# Replacements in an antibody Fv directed at Bacillus subtilis YunG

The target was YunG, an uncharacterized protein from Bacillus subtilis.

Target sequence: MEHVKYILKQSWSRHSSSKWTEECPSCGQCGVTALVIQDHFGGTIFKTRVDESWHFYNSINGVVYDFTSEQFQAPIEYQHIPSSREEAFLDTNEEQYQHLREAFSRHMNSISEET

Starting Fv: VH: QVQLVQSGAEVKKPGSSVKVSCKASGYTLLTHNIEWVRQAPGQGLEWMGIIIPIFDNADYNQRFKGRVTITADESTSTAYMELSSLRSEDTAVYYCARNRPSPTPYFGLWGQGTLVTVSS VL: DIVMTQTPLSLSVTPGQPASISCRSSQSADEGGGANSFHWYLQKPGQSPQLLIYEVSNRDSGVPDRFSGSGSGTDFTLKISRVEAEDVGVYYCMQNIDNKTTFGQGTKLEIK

Computed backbone of the complex, before any changes:
């Protein structure tokens, strides 16, 4: 759990979301992150309503994970509404998705270098 | 050397349990998933389940549900598969294999296999 | 449940001759992003299985170019352009969908 959060913080950038800042690296990243996490670990994409927008997150082997929850100032309500890659892609674009996917893979591989 | 090294052969009685180990060396266990595959004598490959060590999250072939437990121990860089309520039909070579994070995962690295013989 | 059906189950080939192995899946290997989760393995006598072809058509490192994979949807083929003595073993197709893996029943290749 915490290792994946660390890798994501290293992988998020303005190239994976225009809302990225050093103070909020997860800002604007929920759709693209849900896609990349599903690419690597499988599972399904869930959604919940936050302030008139959809928030996307992951269910992996029946366990719920929200890696972009830190973008919110207060706890949010998780409705666990089934979603899809198609819906999550509406929250991002191909260039942002490819960038995060490549960065995540690179940083996942760099963990091995510490052994 | 990147490798998966499994525990040695075991002979077990029906109704007992076996726990096979799979030690990852030359890489960080957390960076890849570990899957378990068995092969009965003269038979094909049968998938048993997966552990995602970075999440400590496992899933299983329905055929084995209730009898198989797959775990990972980051501190010892070792994955485990435990099969309970053993039957003679469980006599097989048990393999661990590593997949890389991927939309289309495949097994690029295999352990040497562990023979488990179940006989009365 | 996904069923993977290989044909033939056994092949006996004169060295230097071609060989072809088919695999049919009950469910498409396509992922919504384009890449196929369909792979081929070779298990040589007395050894662990080894990756041969990944994602339909990509040879693993060190695999000779006489091996090729093709296919789409539910039908996939492994071809060996000229069989050599070292190619003896059992060939398995494999599909991975949503962290679940299914193998074909295997095709034994022998040299005449």
């Amino acid at each position: 759990m915490e290792h994946v959060k660390y890798i994501l913080k290293q992988s998020w950038s303005r190239h994976s979301s225009s809302k990225w800042t050093e103070e909020c690296p997860s800002c604007g990243q929920c759709g693209v992150t849900a896609l990349v996490i599903q690419d690597h670990f499988g599972g399904t994409i869930f959604k919940t309503r936050v302030d008139e927008s959809w928030h996307f997150y992951n269910s992996i082997n029946g366990v719920v994970y929200d890696f972009t929850s830190e973008q919110f100032q207060a706890p949010i309500e998780y409705q666990h509404i089934p979603s899809s890659r198609e819906e999550a892609f509406l929250d991002t674009n191909e260039e942002q998705y490819q960038h995060l996917r490549e960065a995540f893979s690179r940083h996942m591989n760099s963990i091995s270098e510490e052994t | 050397q990147v490798q998966l090294v499994q525990s040695g052969a075991e002979v077990k009685k029906p109704g007992s349990s076996v726990k096979v180990s799979c030690k990852a060396s030359g890489y960080t266990l957390l960076t890849h998933n570990i899957e378990w595959v068995r092969q009965a004598p003269g038979q094909g490959l049968e998938w048993m389940g997966i552990i995602i060590p970075i999440f400590d999250n496992a899933d299983y072939n329905q055929r084995f549900k209730g009898r198989v437990t797959i775990t990972a121990d980051e501190s010892t860089s070792t994955a485990y598969m435990e099969l309970s309520s053993l039957r003679s039909e469980d006599t097989a070579v048990y393999y661990c294999a590593r997949n890389r994070p991927s939309p289309t995962p495949y097994f690029g690295l295999w352990g040497q296999g562990t023979l488990v013989t179940v006989s009365s | 449940d996904i069923v993977m059906t290989q044909t033939p189950l056994s092949l006996s080939v004169t060295p230097g001759q071609p060989a072809s192995i088919s695999c049919r899946s009950s469910q498409s290997a396509d992922e919504g992003g384009g890449a196929n989760s369909f792979h081929w393995y070779l298990q040589k006598p007395g050894q662990s299985p080894q990756l041969l072809i990944y994602e339909v058509s990509n040879r693993d490192s060190g695999v000779p170019d006489r091996f090729s994979g093709s296919g789409s949807g539910t039908d996939f083929t492994l071809k060996i352009s000229r069989v050599e003595a070292e190619d003896v073993g059992v060939y398995y197709c494999m599909q991975n969908i949503d962290n679940k893996t299914t193998f074909g029943q295997g095709t034994k290749l022998e040299i005449k």

The site centred on a helix ending at F41 and the loop after it, flanked by the N-terminal helix, the I60–F67 segment and the C-terminal helix. Fv residues carry a VH or VL prefix, and unprefixed residues belong to YunG. Numbering is sequential along each chain and follows no antibody scheme. All structures and binding effects described here were predicted computationally, not measured. Each mutant was compared with the parent, the best design up to that point.

## 1. VH T28H

VH T28, in CDR-H1, lay against I111 and hydrogen-bonded to its backbone. The VH T28H mutant was a predicted hit comparable to the parent and was not retained. Histidine touched I111, S112 and T115 but lacked the hydrogen bond, possibly an even trade.

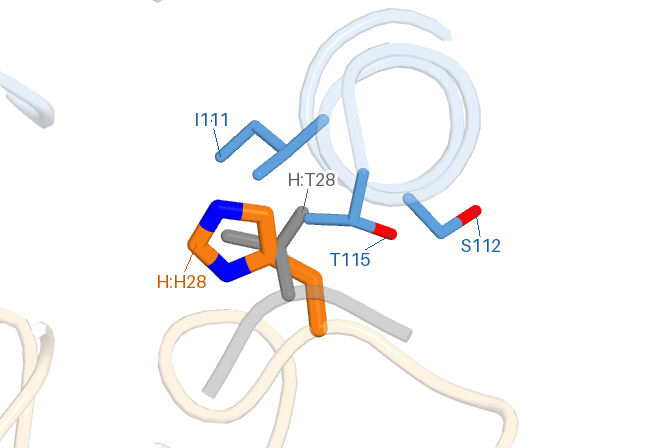
VH T28H, with the old side chain gray, the new one orange and target residues I111, S112 and T115 blue. Only one of the repeated predictions is pictured each time, with dashes for its possible hydrogen bonds; only those that persist from model to model count as bonds in the text.

## 2. VH T31I

VH T31 also rested on I111. The VH T31I mutant was predicted to bind about as tightly as the parent and was set aside. Isoleucine additionally reached S112, but the extra nonpolar surface apparently offered little beside this polar residue.

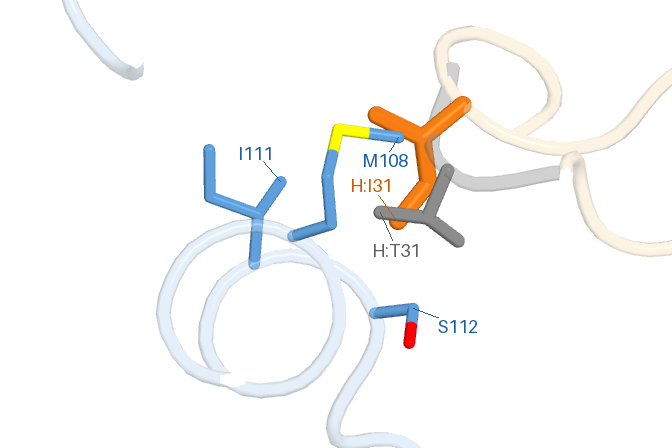
VH T31I with M108, I111 and S112.

## 3. VL N99F

VL N99, in CDR-L3, hydrogen-bonded to the F41 backbone. With VL N99F in place, modelled binding was about the same, and the parent was kept. The ring lay against G42, perhaps compensating for the lost bond.

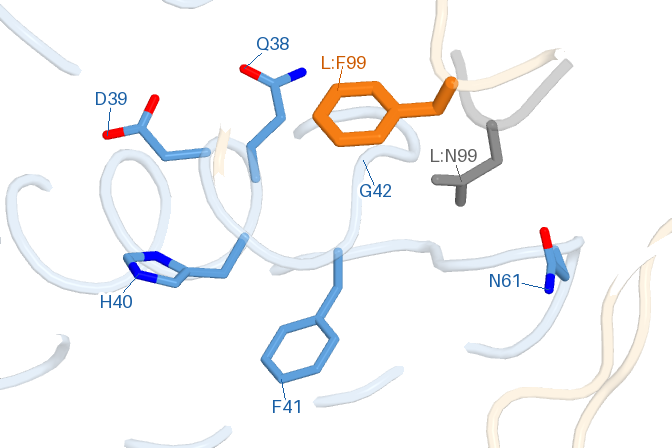
VL N99F with Q38–G42 and N61.

## 4. VH T28H + VH I52V

VH T28 contacted I111, while VH I52, in CDR-H2, leaned on F41. Following VH T28H + VH I52V, predicted affinity increased greatly, and this mutant became the parent. Histidine met S112, valine still touched F41, and VH N33 gained a hydrogen bond to the F41 backbone. Since the histidine alone had been neutral, the shorter valine probably mattered, perhaps by allowing a closer fit.

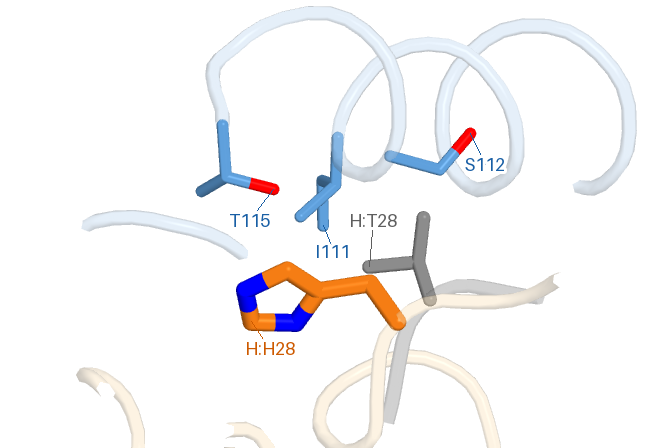
VH T28H with I111, S112 and T115, the old binder superposed on the new pose.

## 5. VH L29I

VH L29 made no persistent target contact. The VH L29I mutant was a slightly stronger predicted hit and was carried forward. Isoleucine also stayed off the target, but neighbouring VH H28 gained a backbone hydrogen bond to S112, suggesting a small loop adjustment.

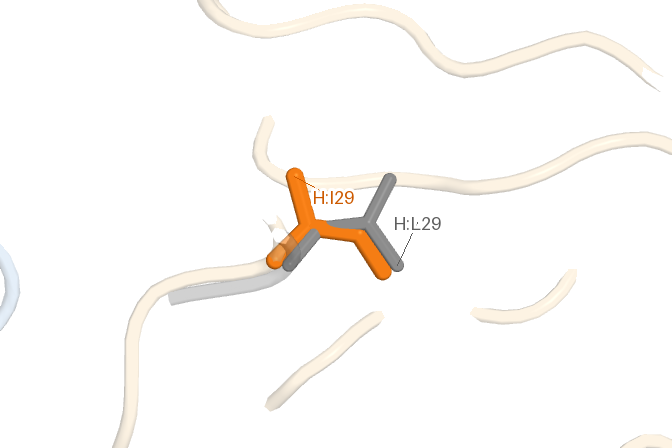
VH L29I, with no target residue close enough to draw.

## 6. VH H32R + VL T101L

Neither original residue consistently touched YunG. The double mutant was predicted to bind about as tightly as the parent and was dropped. Neither new side chain engaged the target, and gains and losses elsewhere may have cancelled.

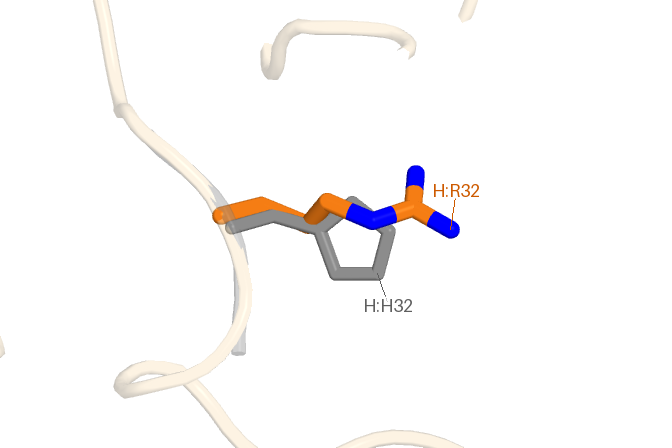
VH H32R, with no target residue in range.

## 7. VH V52I

VH V52 sat against F41. With VH V52I in place, predicted binding was far weaker, so valine stayed. Isoleucine still touched F41, but VH H28 lost S112 and VH T31 lost M108. One extra methylene group apparently displaced CDR-H1 from the target's C-terminal helix.

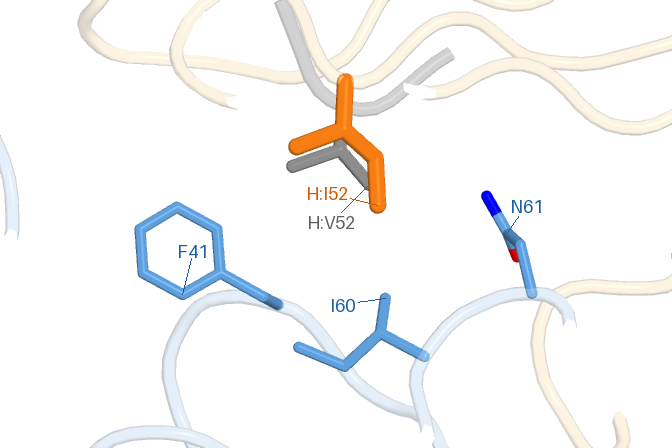
VH V52I with F41, I60 and N61.

## 8. VH D59L + VL N99A

VH D59 touched N61, while VL N99 touched G42 and hydrogen-bonded to N61 and the F41 backbone. Following both replacements, predicted affinity decreased, and the parent was kept. Leucine still met N61, whereas alanine only grazed it and formed neither bond. Those losses were a plausible cause, although the replacements were not tested separately.

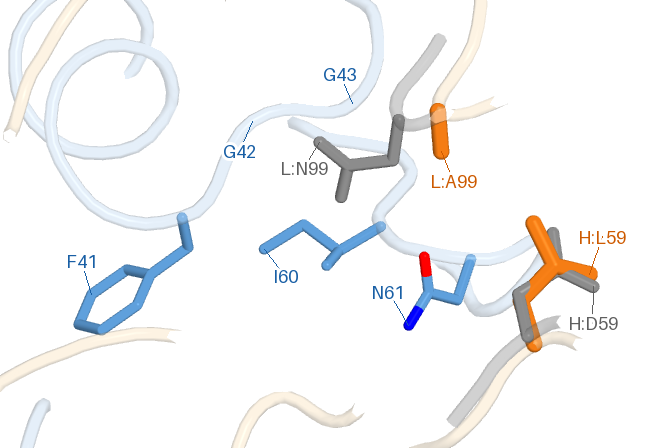
VH D59L + VL N99A with F41, G42 and N61.

## 9. VH I34L + VH P103G

VH I34 had no lasting target contact, and VH P103, in CDR-H3, rested on R85. The double mutant was a comparable predicted hit and was not retained. Neither new residue engaged YunG, suggesting that the proline contact was dispensable or offset by a new hydrogen bond from VH E74 to target H3.

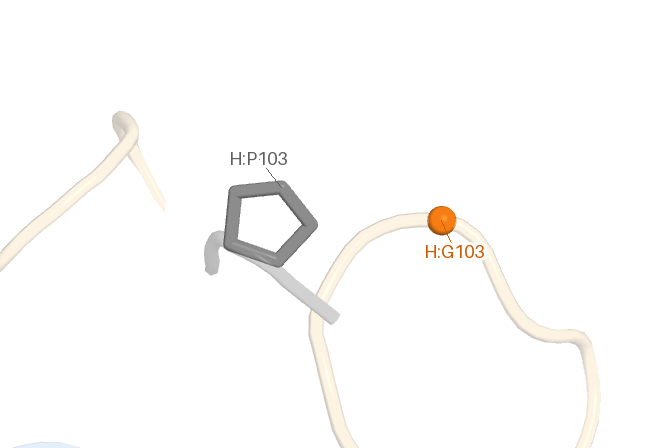
VH P103G, the old binder superposed on the new pose, with no target residue in range.

## 10. VH A58P

VH A58 only brushed N61. The VH A58P mutant was predicted to bind slightly more tightly and became the parent. Proline remained peripheral, and VH N57 lost a hydrogen bond to N61, so the contacts did not explain the gain.

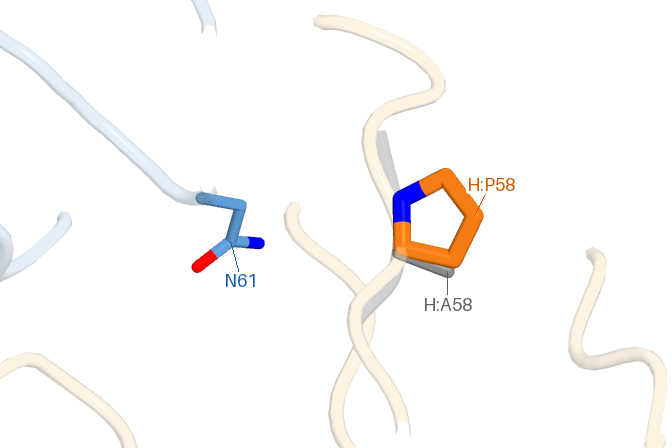
VH A58P beside N61.

## 11. VL N99Y

VL N99 touched G42 and bridged N61 and the F41 backbone through hydrogen bonds. With VL N99Y in place, predicted binding was weaker, and asparagine was kept. Tyrosine covered Q38, G42 and G43 but made neither bond. Phenylalanine may have been tolerated earlier because that parent had no bond from this position to N61 to lose.

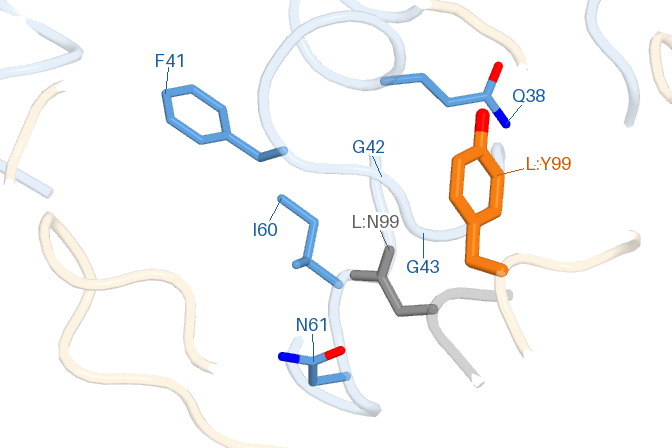
VL N99Y with Q38, F41–G43 and N61.

## 12. VH Y27H

VH Y27 made only glancing contact with S112. Following VH Y27H, predicted affinity was maintained, and the parent stayed. Histidine was equally marginal, suggesting that neither ring contributed much.

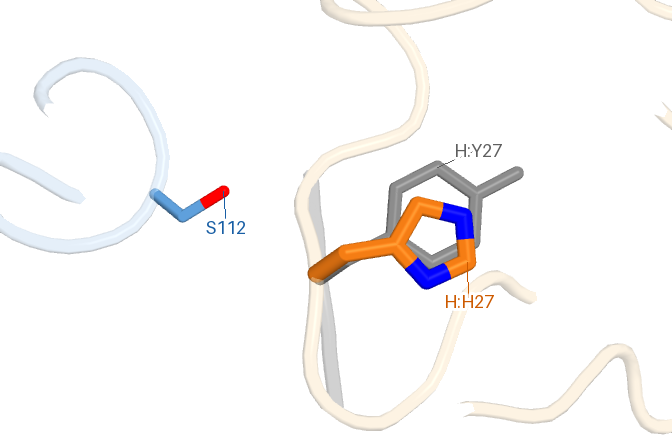
VH Y27H beside S112.

## 13. VH P103V + VL F38L

VH P103 touched D39 and R85, whereas VL F38 had no stable target contact. The double mutant was a comparable predicted hit and was set aside. Valine kept only R85 and leucine remained off the interface, consistent with tolerance at both positions.

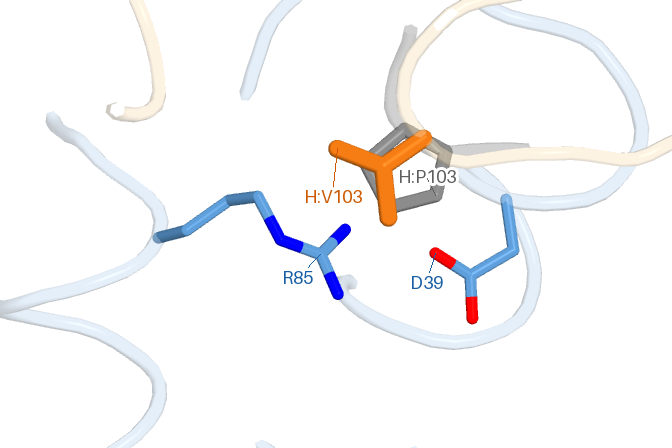
VH P103V with D39 and R85.

## 14. VH I50T + VH N57H

VH I50 grazed N61, while VH N57 hydrogen-bonded to the I60 backbone, N61 and Y65. The double mutant was predicted to bind far less tightly and was discarded. Histidine kept the bonds to N61 and Y65 and reached V63, but lost the I60 bond. Its bulk may have disturbed the fit, although the threonine could also have been responsible.

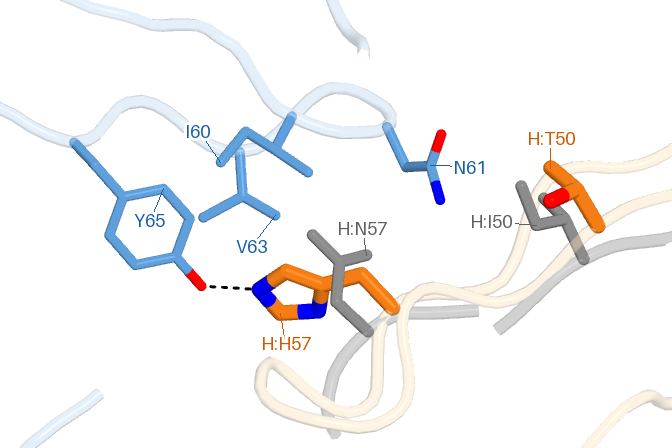
VH I50T + VH N57H with I60, N61, V63 and Y65.

## 15. VH P58A + VL T101L

VH P58 scarcely reached N61, and VL T101 had no regular target contact. With both replacements in place, predicted binding was about the same, and neither was adopted. Both positions stayed peripheral, and VH N57 regained a hydrogen bond to N61. Any advantage of proline therefore seemed small.

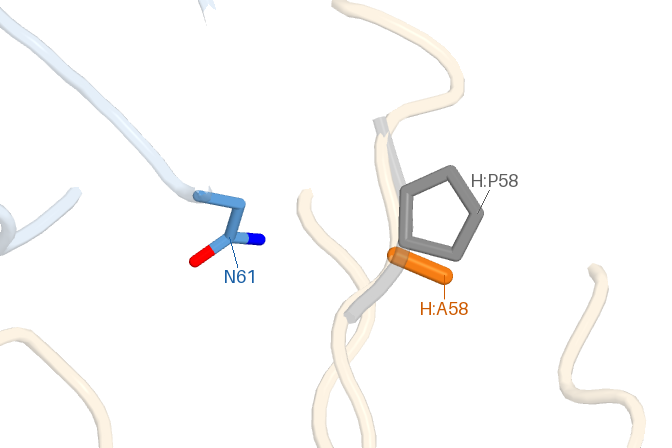
VH P58A beside N61.

## 16. VL D98N

VL D98 lay against T44. Following VL D98N, computed affinity was maintained, and the parent was unchanged. The similarly shaped amide kept that contact, suggesting that the charge was unnecessary.

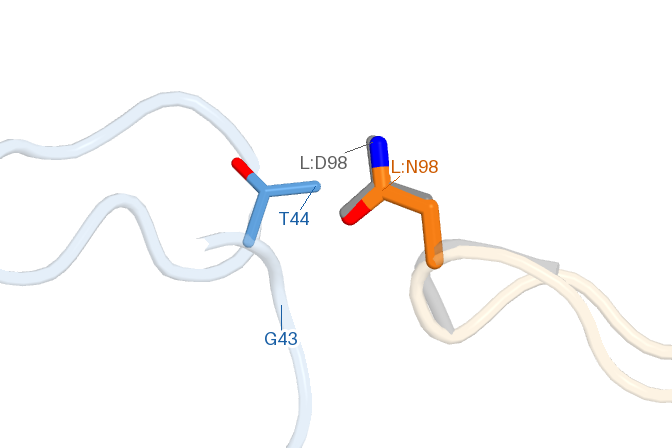
VL D98N with G43 and T44.

## 17. VH F107P + VL D98N

VH F107, in CDR-H3, had no sustained target contact, and VL D98 touched T44. The double mutant was a slightly stronger predicted hit and became the parent. Contacts at both positions were unchanged, but VH P105 newly reached D39 and G42. As VL D98N alone had been neutral, the added proline probably helped, perhaps by reshaping CDR-H3.

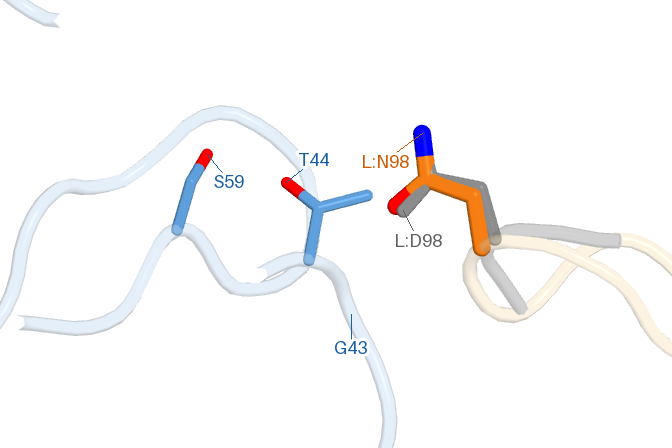
VL D98N with G43, T44 and S59.

## 18. VH Y27V + VH F55Q

VH Y27 brushed S112, while VH F55 nestled among M1, V4, F41, I60, Y65 and F67. The double mutant was predicted to bind far less tightly and was discarded. Valine remained marginal, and glutamine kept only M1. A polar amide probably suited this hydrophobic patch poorly, although VH H28 also lost contacts and the adjacent valine may have contributed.

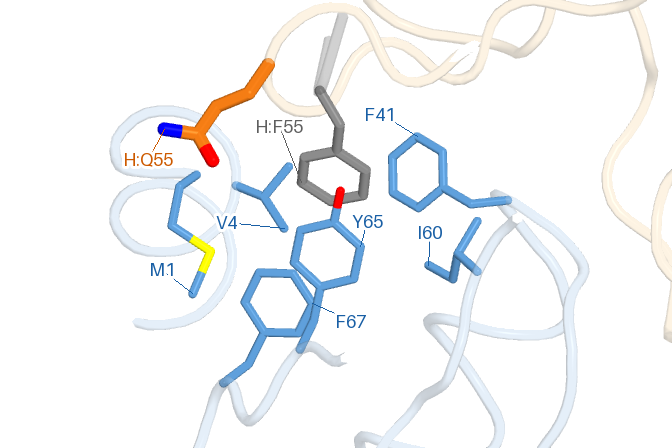
VH F55Q with M1, V4, F41, I60, Y65 and F67.

## 19. VH T31Y

VH T31 touched M108 and I111. With VH T31Y in place, predicted binding was about the same, and threonine was kept. Tyrosine added S112, but VH H28 lost I111 and VH I54 lost M108, suggesting that the ring merely redistributed contact.

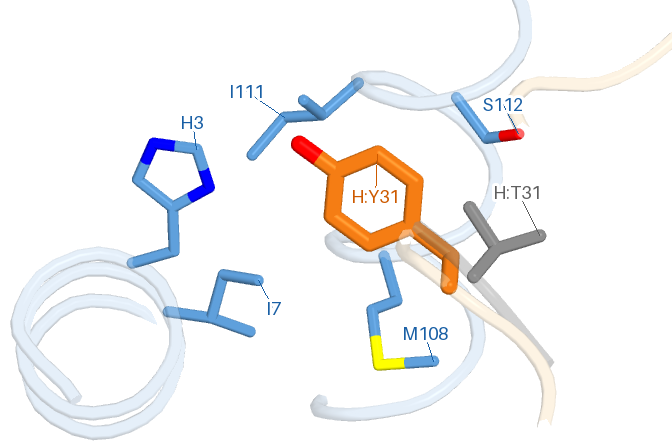
VH T31Y with M108, I111 and S112.

## Final design and what the predictions favored

The best design carried VH T28H + L29I + I52V + A58P + F107P and VL D98N. It was predicted to bind far more strongly than the starting Fv, with a confidently modelled interface.

Final Fv: VH: QVQLVQSGAEVKKPGSSVKVSCKASGYHILTHNIEWVRQAPGQGLEWMGIIVPIFDNPDYNQRFKGRVTITADESTSTAYMELSSLRSEDTAVYYCARNRPSPTPYPGLWGQGTLVTVSS VL: DIVMTQTPLSLSVTPGQPASISCRSSQSADEGGGANSFHWYLQKPGQSPQLLIYEVSNRDSGVPDRFSGSGSGTDFTLKISRVEAEDVGVYYCMQNINNKTTFGQGTKLEIK

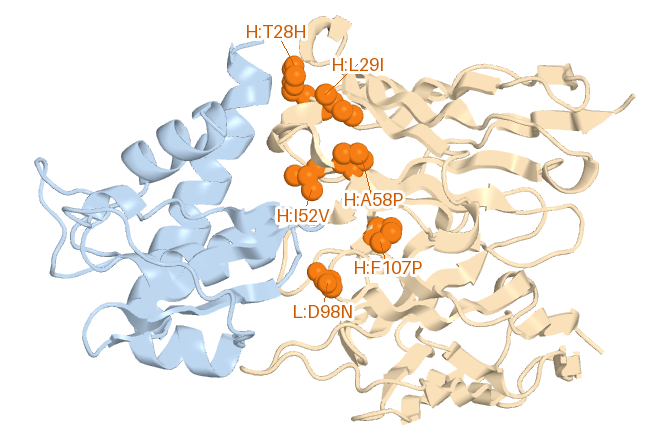
The final complex, with YunG pale blue, the Fv pale orange and side chains differing from the start as orange spheres.

The predictions favored a closely fitted hydrophobic core around F41: aromatic VH F55, aliphatic VH I54 and compact VH V52. Around it, they favored small amides able to hydrogen-bond to the target backbone, with VH N33 and VL N99 reaching F41, and VH N57 reaching I60. VH H28 and VH T31 covered the C-terminal helix, where larger side chains alone brought no predicted gain. VH I29, VH P58 and VH P107 offered at most slight, apparently indirect benefits.

The predictions argued against isoleucine at VH position 52 and tyrosine at VL position 99. Less certainly, because these came in paired replacements, they also disfavored a polar residue at VH position 55, a bulkier one at VH position 57 and truncation of VL N99.